# A nanobody against an actinomycete glyoxalase

The surface in question on this glyoxalase from Actinomycetes is a stretch of β-strands and their adjoining loops. It mixes exposed tyrosines and aliphatic side chains with threonines, serines and a few charges.

Target sequence: MFKTVLTVVEDLAAAKAAWSAILGDPSTDSPYYVGWTDGDHEVGLTPVQDPADKGSVAYWHTSDIDAAMSGVVDAGGSRVKEPQDVGGGRLVAVVADPEGNRIGLIQDPA

Starting nanobody, 113 residues: DVQLQASGGGSVQAGGSLRLSCVASQNGIEKFVMGWYRQVPGSQRERVALIGLIPMYYAGSVEGRFTISRDNAKNSIYLQMNNLKPEDSAVYYCRADGKDGYWGQGTQVTVSS

All structures here are computed, as is every verdict on whether a mutation strengthens, weakens or maintains binding; nothing was measured. Numbering runs sequentially along each chain, without an antibody scheme. Mutations are always in the nanobody, and each mutant is built on and compared with the best design so far.

## Gly52 to Ala

Gly52 lies in CDR2 and has no assignable contacts, since the starting design cannot be docked with confidence. The mutant ranks better and is carried forward. Ala52 rests against target Tyr33, and its methyl group may both supply a contact and restrain a flexible loop.

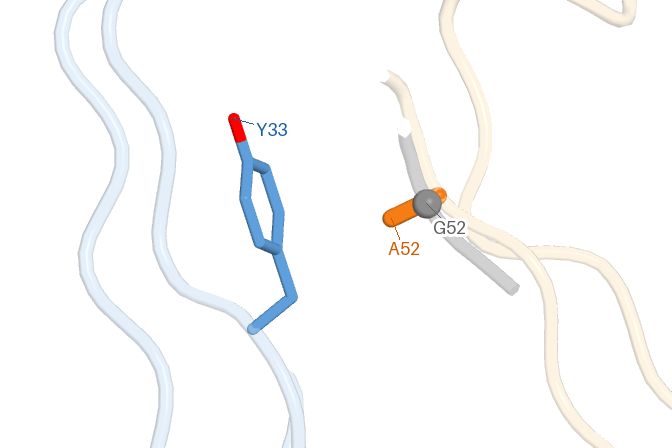
Gly52 to Ala beside target Tyr33, with the old side chain gray, the new one orange and target residues blue. Here and below, any dashes link polar atoms that lie close in one sampled model; some don't hold up in repeat predictions, and the text doesn't count them.

## Tyr57 to Lys

Tyr57, in CDR2, lies against target Tyr32 and Gln49. With lysine the design ranks far worse and is dropped. No reliable pose remains, suggesting that the interface at this stage depends on the ring's packing.

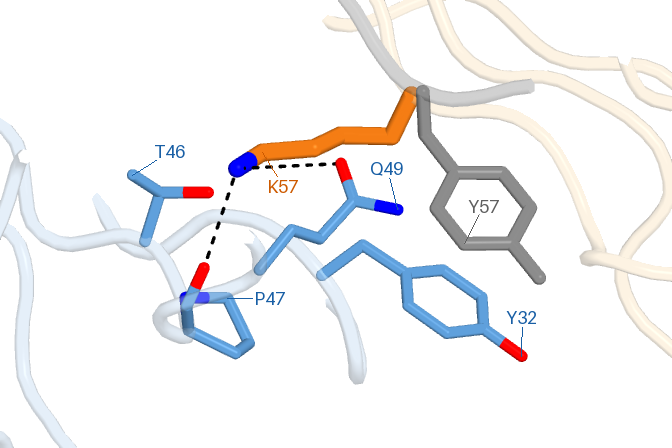
Tyr57 to Lys, with target Tyr32, Thr46, Pro47 and Gln49.

## Met56 to Tyr, Lys99 to Asn

Met56 in CDR2 touches target Val86, and its backbone hydrogen-bonds to target Tyr32 and Gln49. Lys99 in CDR3 pairs backbone to backbone with target Ser27. This mutant comes out behind in the prediction. Its placement is uncertain, so contacts cannot tell us which mutation is responsible.

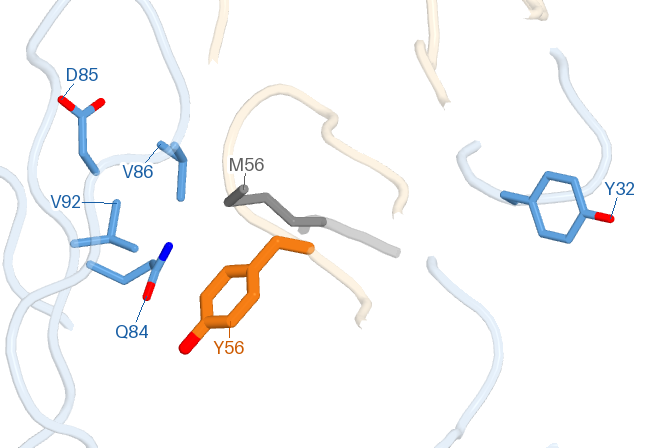
Met56 to Tyr, with target Tyr32, Gln84 and Val86.

## Tyr57 to Arg, Lys99 to Gln

Tyr57 still sits on target Tyr32 and Gln49, and Lys99 still pairs with target Ser27. The combination ranks worse. Arg57 hydrogen-bonds to target Thr46, Gln49 and the Pro47 backbone, while Gln99 adds a bond to the target's Pro26 backbone. These apparently fail to repay the lost contacts, which include position 57 on target Tyr32 and nanobody Pro55 on target Thr46.

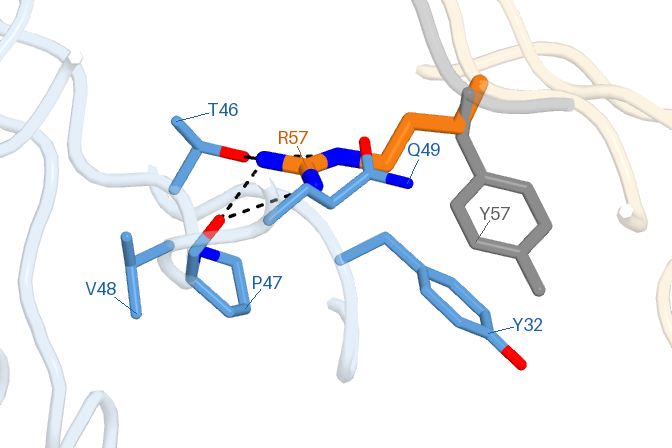
Tyr57 to Arg, with target Tyr32, Thr46, Pro47 and Gln49.

## Pro55 to Leu, Gly98 to Arg

Pro55 in CDR2 contacts target Leu6, Tyr32, Tyr33 and Thr46, and Gly98 in CDR3 shares a backbone hydrogen bond with target Asp29. The pair comes out ahead and becomes the best design so far. Leu55 retains Leu6, Tyr33 and Thr46, a largely nonpolar patch that should suit it. Arg98 keeps the backbone bond and adds one to target Thr28. Either could account for the gain.

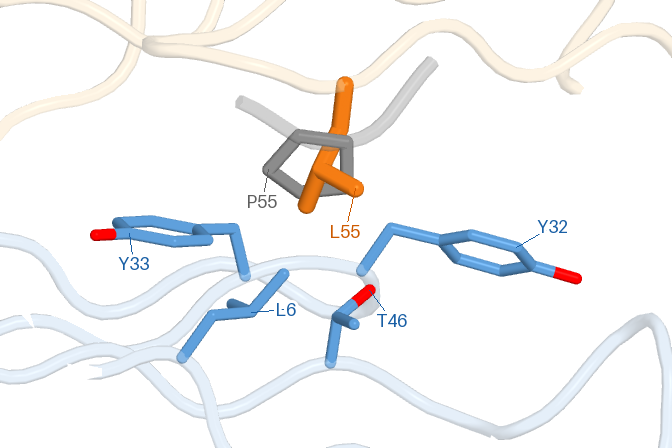
Pro55 to Leu, with target Leu6, Tyr32, Tyr33 and Thr46.

## Ile54 to Leu, Leu55 to Ile

Ile54 in CDR2 nestles among target Leu6, Tyr59, Val92 and Ile106, while Leu55 covers target Leu6, Tyr33 and Thr46. Exchanging the isomers leaves the ranking about level, and neither is kept. Leu54 trades Val92 for target Thr4, and Ile55 touches target Tyr32 and Thr46. Hydrophobic bulk may matter more here than exact branching.

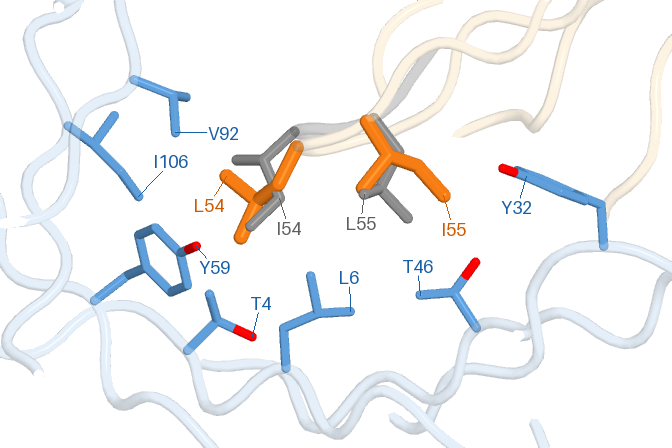
Ile54 to Leu and Leu55 to Ile, with target Thr4, Leu6, Tyr32, Thr46 and Tyr59.

## Leu53 to Phe, Ile54 to Leu

Leu53 in CDR2 leans on target Glu42, its backbone bonded to target Arg90, and Ile54 occupies its hydrophobic patch. The prediction hardly moves, so the best design so far stands. Phe53 touches target Thr4 and Glu42 without the Arg90 bond, and Leu54 loses target Val92. Gains and losses may cancel.

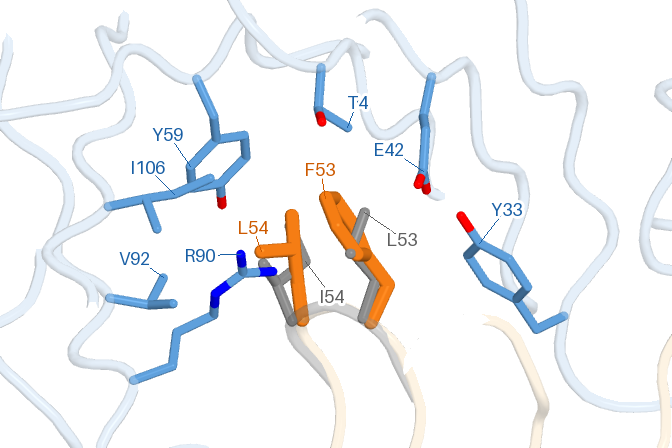
Leu53 to Phe and Ile54 to Leu, with target Thr4, Glu42, Tyr59 and Ile106.

## Val33 to Ile, Tyr57 to Lys

Val33 in CDR1 contacts target Tyr33, and Tyr57 now rests only on target Gln49. The mutant ranks about the same and is set aside. Ile33 also reaches target Thr28, and Lys57 hydrogen-bonds to target Thr46 and the Pro47 backbone. Lysine was costly earlier; perhaps the ring matters less once it has left target Tyr32, or perhaps Ile33 compensates.

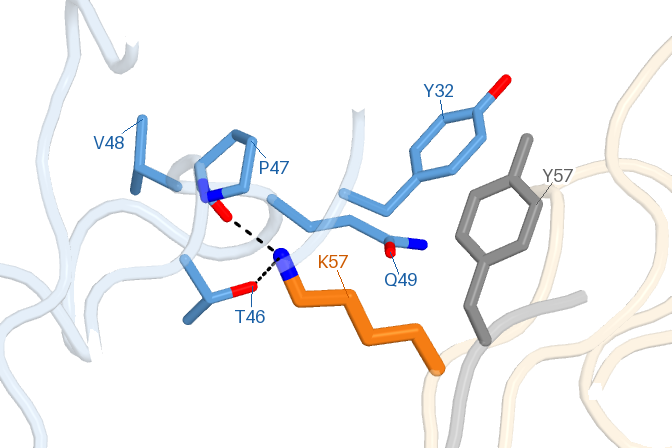
Tyr57 to Lys, with target Thr46, Pro47 and Gln49.

## Lys31 to His, Ile54 to Tyr

Lys31 in CDR1 only grazes target Thr28, while Ile54 contacts target Leu6, Tyr59, Val92 and Ile106. The result is effectively a tie, and neither mutation is retained. The His31 backbone bonds to Thr28. Tyr54 hydrogen-bonds to target Thr4 and reaches Val86 but leaves Leu6. The patch seems to accept a ring, though neighbouring nanobody residues shift their contacts.

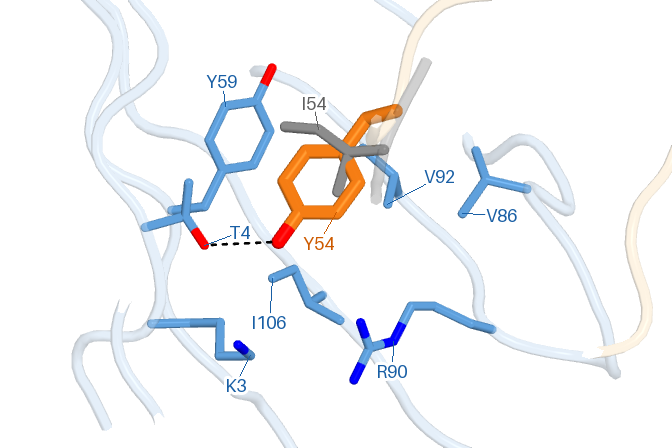
Ile54 to Tyr, with target Thr4, Tyr59, Val86, Val92 and Ile106.

## Leu53 to Phe, Tyr57 to Asn

Leu53 contacts target Glu42 and Arg90, and Tyr57 lies on target Gln49. Together the mutations rank better, and both are carried forward. Phe53 now settles on target Thr28 and Tyr33, keeping the backbone bond to Arg90. Asn57 hydrogen-bonds to Gln49, as does the backbone of nanobody Tyr58. Ring against ring and amide against amide are plausible matches. Phe53 brought no gain alongside Leu54, so context seems to matter.

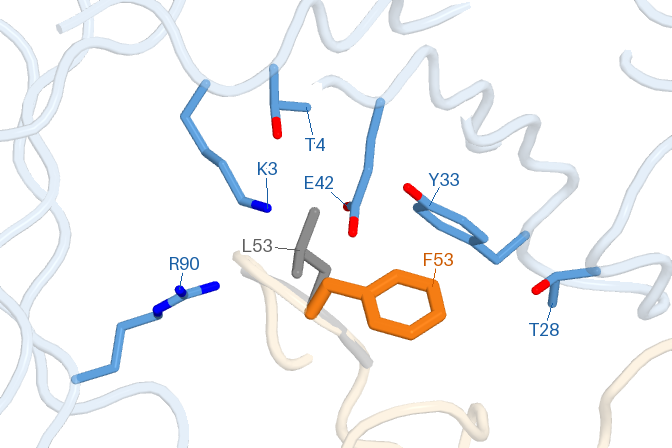
Leu53 to Phe, with target Thr28, Tyr33, Glu42 and Arg90.

## Leu55 to Phe, Arg98 to Tyr

Leu55 touches target Leu6, Tyr33 and Thr46, and Arg98 holds the backbone bond to target Asp29. The aromatic pair falls behind in the prediction. Tyr98 preserves that bond, but Phe55 loses Leu6 and nanobody Ala52 comes off Tyr33. A ring may fit poorly at 55, although Tyr98 could share the blame.

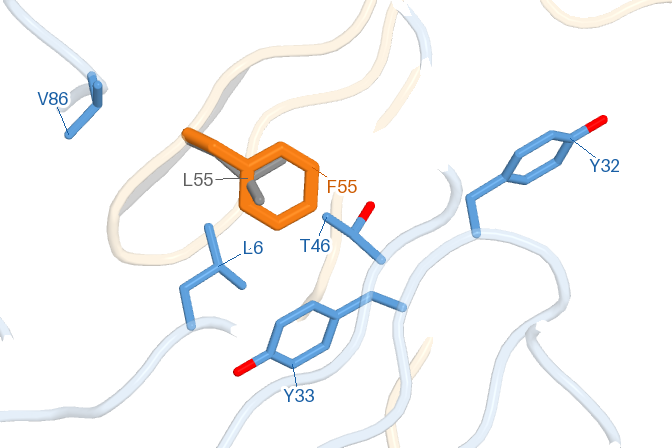
Leu55 to Phe, with target Leu6, Tyr33 and Thr46.

## Leu50 to Lys, Met56 to Val

Leu50 in CDR2 contacts target Tyr32, and Met56 spans target Gln84 and Val86. This design ranks worse. Both replacements keep those partners, but framework Tyr37 and Arg47 of the nanobody lose Tyr32, which Val33 and Ala52 now touch. The new charge may disturb packing around that ring, or valine may be too short.

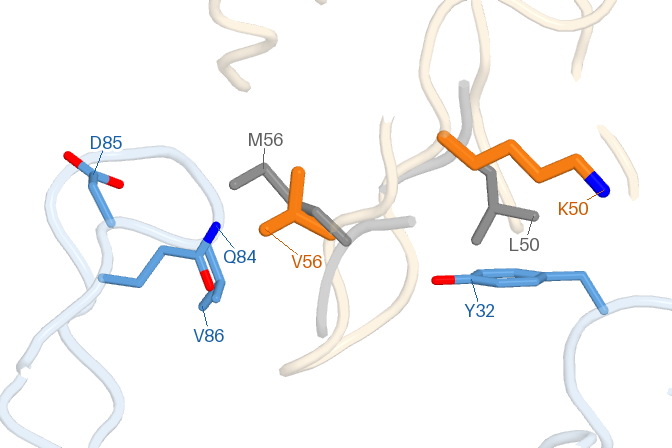
Leu50 to Lys and Met56 to Val, with target Tyr32, Gln84 and Val86.

## Glu30 to Asp

Glu30 in CDR1 has no persistent contact with the target. Shortening it makes no real difference to the ranking, and glutamate stays. Asp30 carries the same charge and is equally unengaged.

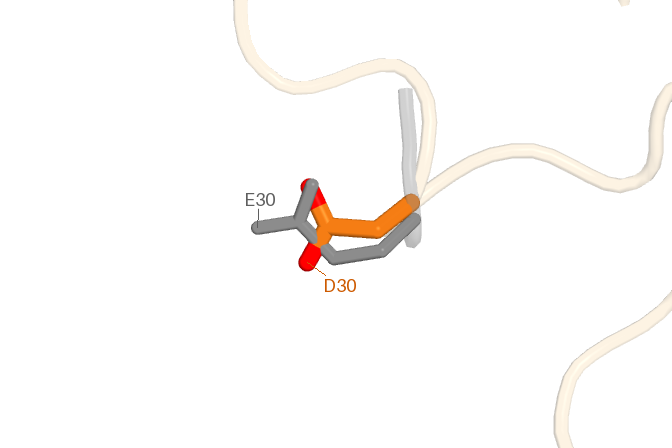
Glu30 to Asp, with no target residue near enough to draw.

## Lys31 to Ser, Met56 to Tyr

Lys31 brushes target Thr28, and Met56 lies on target Gln84 and Val86. The prediction puts the mutant behind. Ser31 remains peripheral, and Tyr56 keeps both partners and even hydrogen-bonds to Gln84. Nanobody Lys99 stops packing against target Ser27, but the contacts offer no clear explanation. Both mutants containing Tyr56 have lost ground, each with another mutation present.

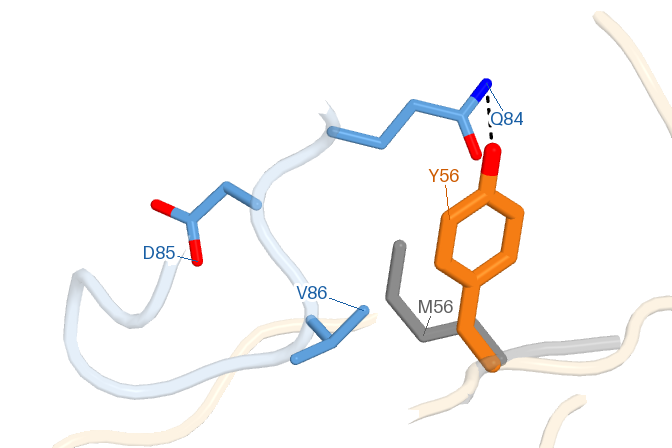
Met56 to Tyr, with target Gln84, Asp85 and Val86.

## Met56 to Ile, Tyr58 to Arg

Met56 covers target Gln84 and Val86, while Tyr58 in CDR2 bonds to target Gln49 through its backbone. This mutant ranks far better and becomes the best design so far. Ile56 keeps Val86 and adds a backbone bond to Gln49, and Arg58 retains its own. Nanobody Val33, Ile54 and Asn57 pick up target Ser30, Arg90 and Tyr32, respectively. The loop may seat more snugly, but the two mutations' contributions cannot be separated.

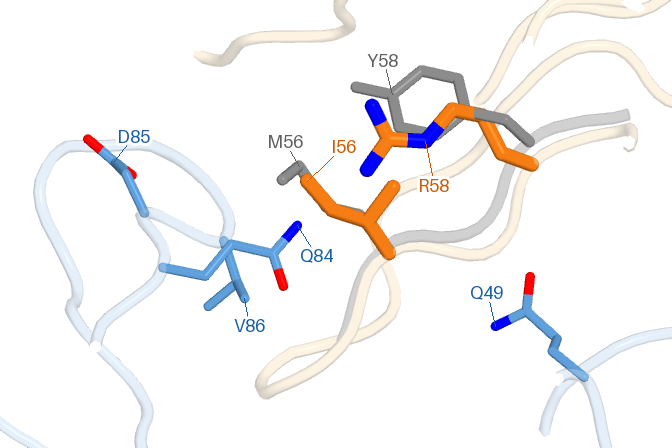
Met56 to Ile and Tyr58 to Arg, with target Gln49, Gln84 and Val86.

## Phe53 to Met

Phe53 lies against target Thr28 and Tyr33. Methionine comes out far behind, so phenylalanine stays. Met53 touches target Tyr33 and Glu42 and bonds to Arg90 through its backbone, but misses Thr28. Nanobody Ile54 and Asn57 also lose their newest contacts. In this setting the rigid ring probably helps position the whole loop.

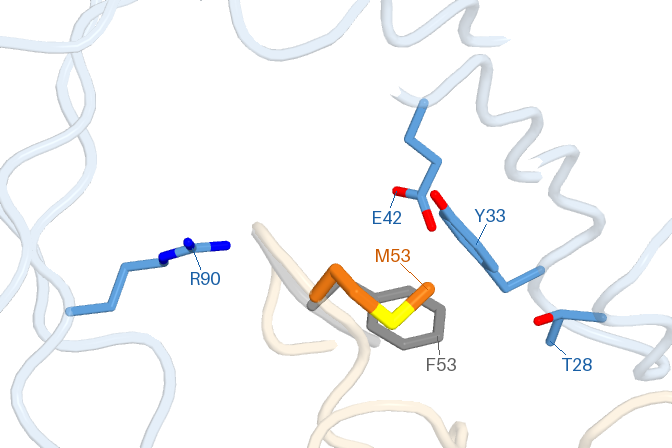
Phe53 to Met, with target Thr28, Tyr33, Glu42 and Arg90.

## Gly101 to Pro

Gly101 in CDR3 makes no lasting target contact. The ranking is essentially unchanged, and proline is not adopted. Pro101 also stays clear of the target. Nanobody Arg95 and Lys99 gain contacts with target Pro31 and Pro26, perhaps offset by Val33 and Tyr37 losing target Ser30 and Tyr32.

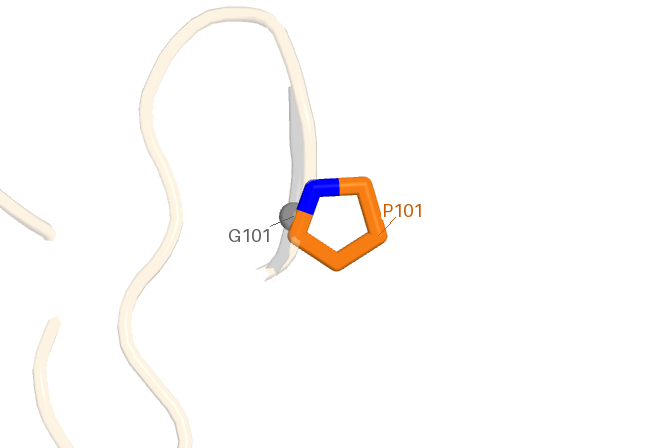
Gly101 to Pro, with no target residue within drawing range.

## What this target wants from a binder

The best design overall carries Ala52, Phe53, Leu55, Ile56, Asn57, Arg58 and Arg98. It ranks far better than the start, with a confidently predicted interface.

Final nanobody: DVQLQASGGGSVQAGGSLRLSCVASQNGIEKFVMGWYRQVPGSQRERVALIAFILINRAGSVEGRFTISRDNAKNSIYLQMNNLKPEDSAVYYCRADRKDGYWGQGTQVTVSS

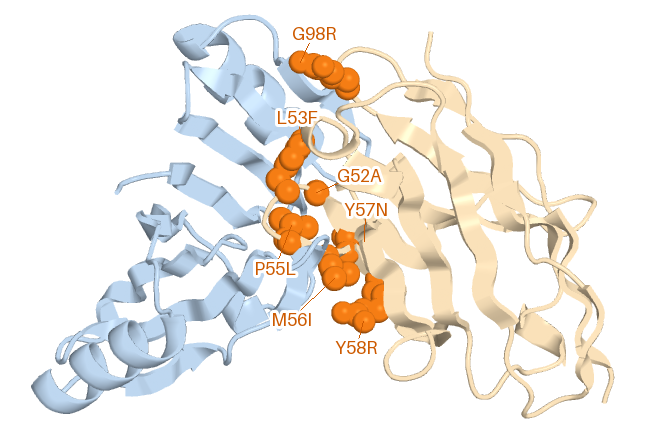
The final complex, with the target pale blue, the nanobody pale orange and side chains that differ from the start as orange spheres.

The predictions favor an interface carried by CDR2. Single mutations support alanine over glycine at 52, beside target Tyr33, and phenylalanine over methionine at 53, against target Thr28 and Tyr33. Position 54 suits a sizeable hydrophobic residue facing target Leu6, Tyr59 and Ile106, with some freedom of shape. On evidence from paired mutations, the preferences are an aliphatic residue at 55 over target Leu6 and Thr46, isoleucine at 56 on target Val86, and asparagine at 57 beside target Gln49. Arg58 belongs to the favored combination, though its modelled bond uses only backbone.

Around this core, nanobody Tyr37, Arg47 and Leu50 surround target Tyr32, framework Arg70 bonds to the backbone of target Gly87 and Gly88, and CDR3 residues 97 to 99 run along target Ser27, Asp29 and Ser30. The changes tried at nanobody positions 30 and 101 offer no predicted benefit.

The predictions argue against giving up the ring at 53, or putting a long cationic side chain at 57 while tyrosine there packs on target Tyr32. More tentatively, they disfavor lysine at 50, phenylalanine at 55, and tyrosine or valine at 56. Extra hydrogen bonds alone do not ensure better predicted binding, particularly when existing packing is lost.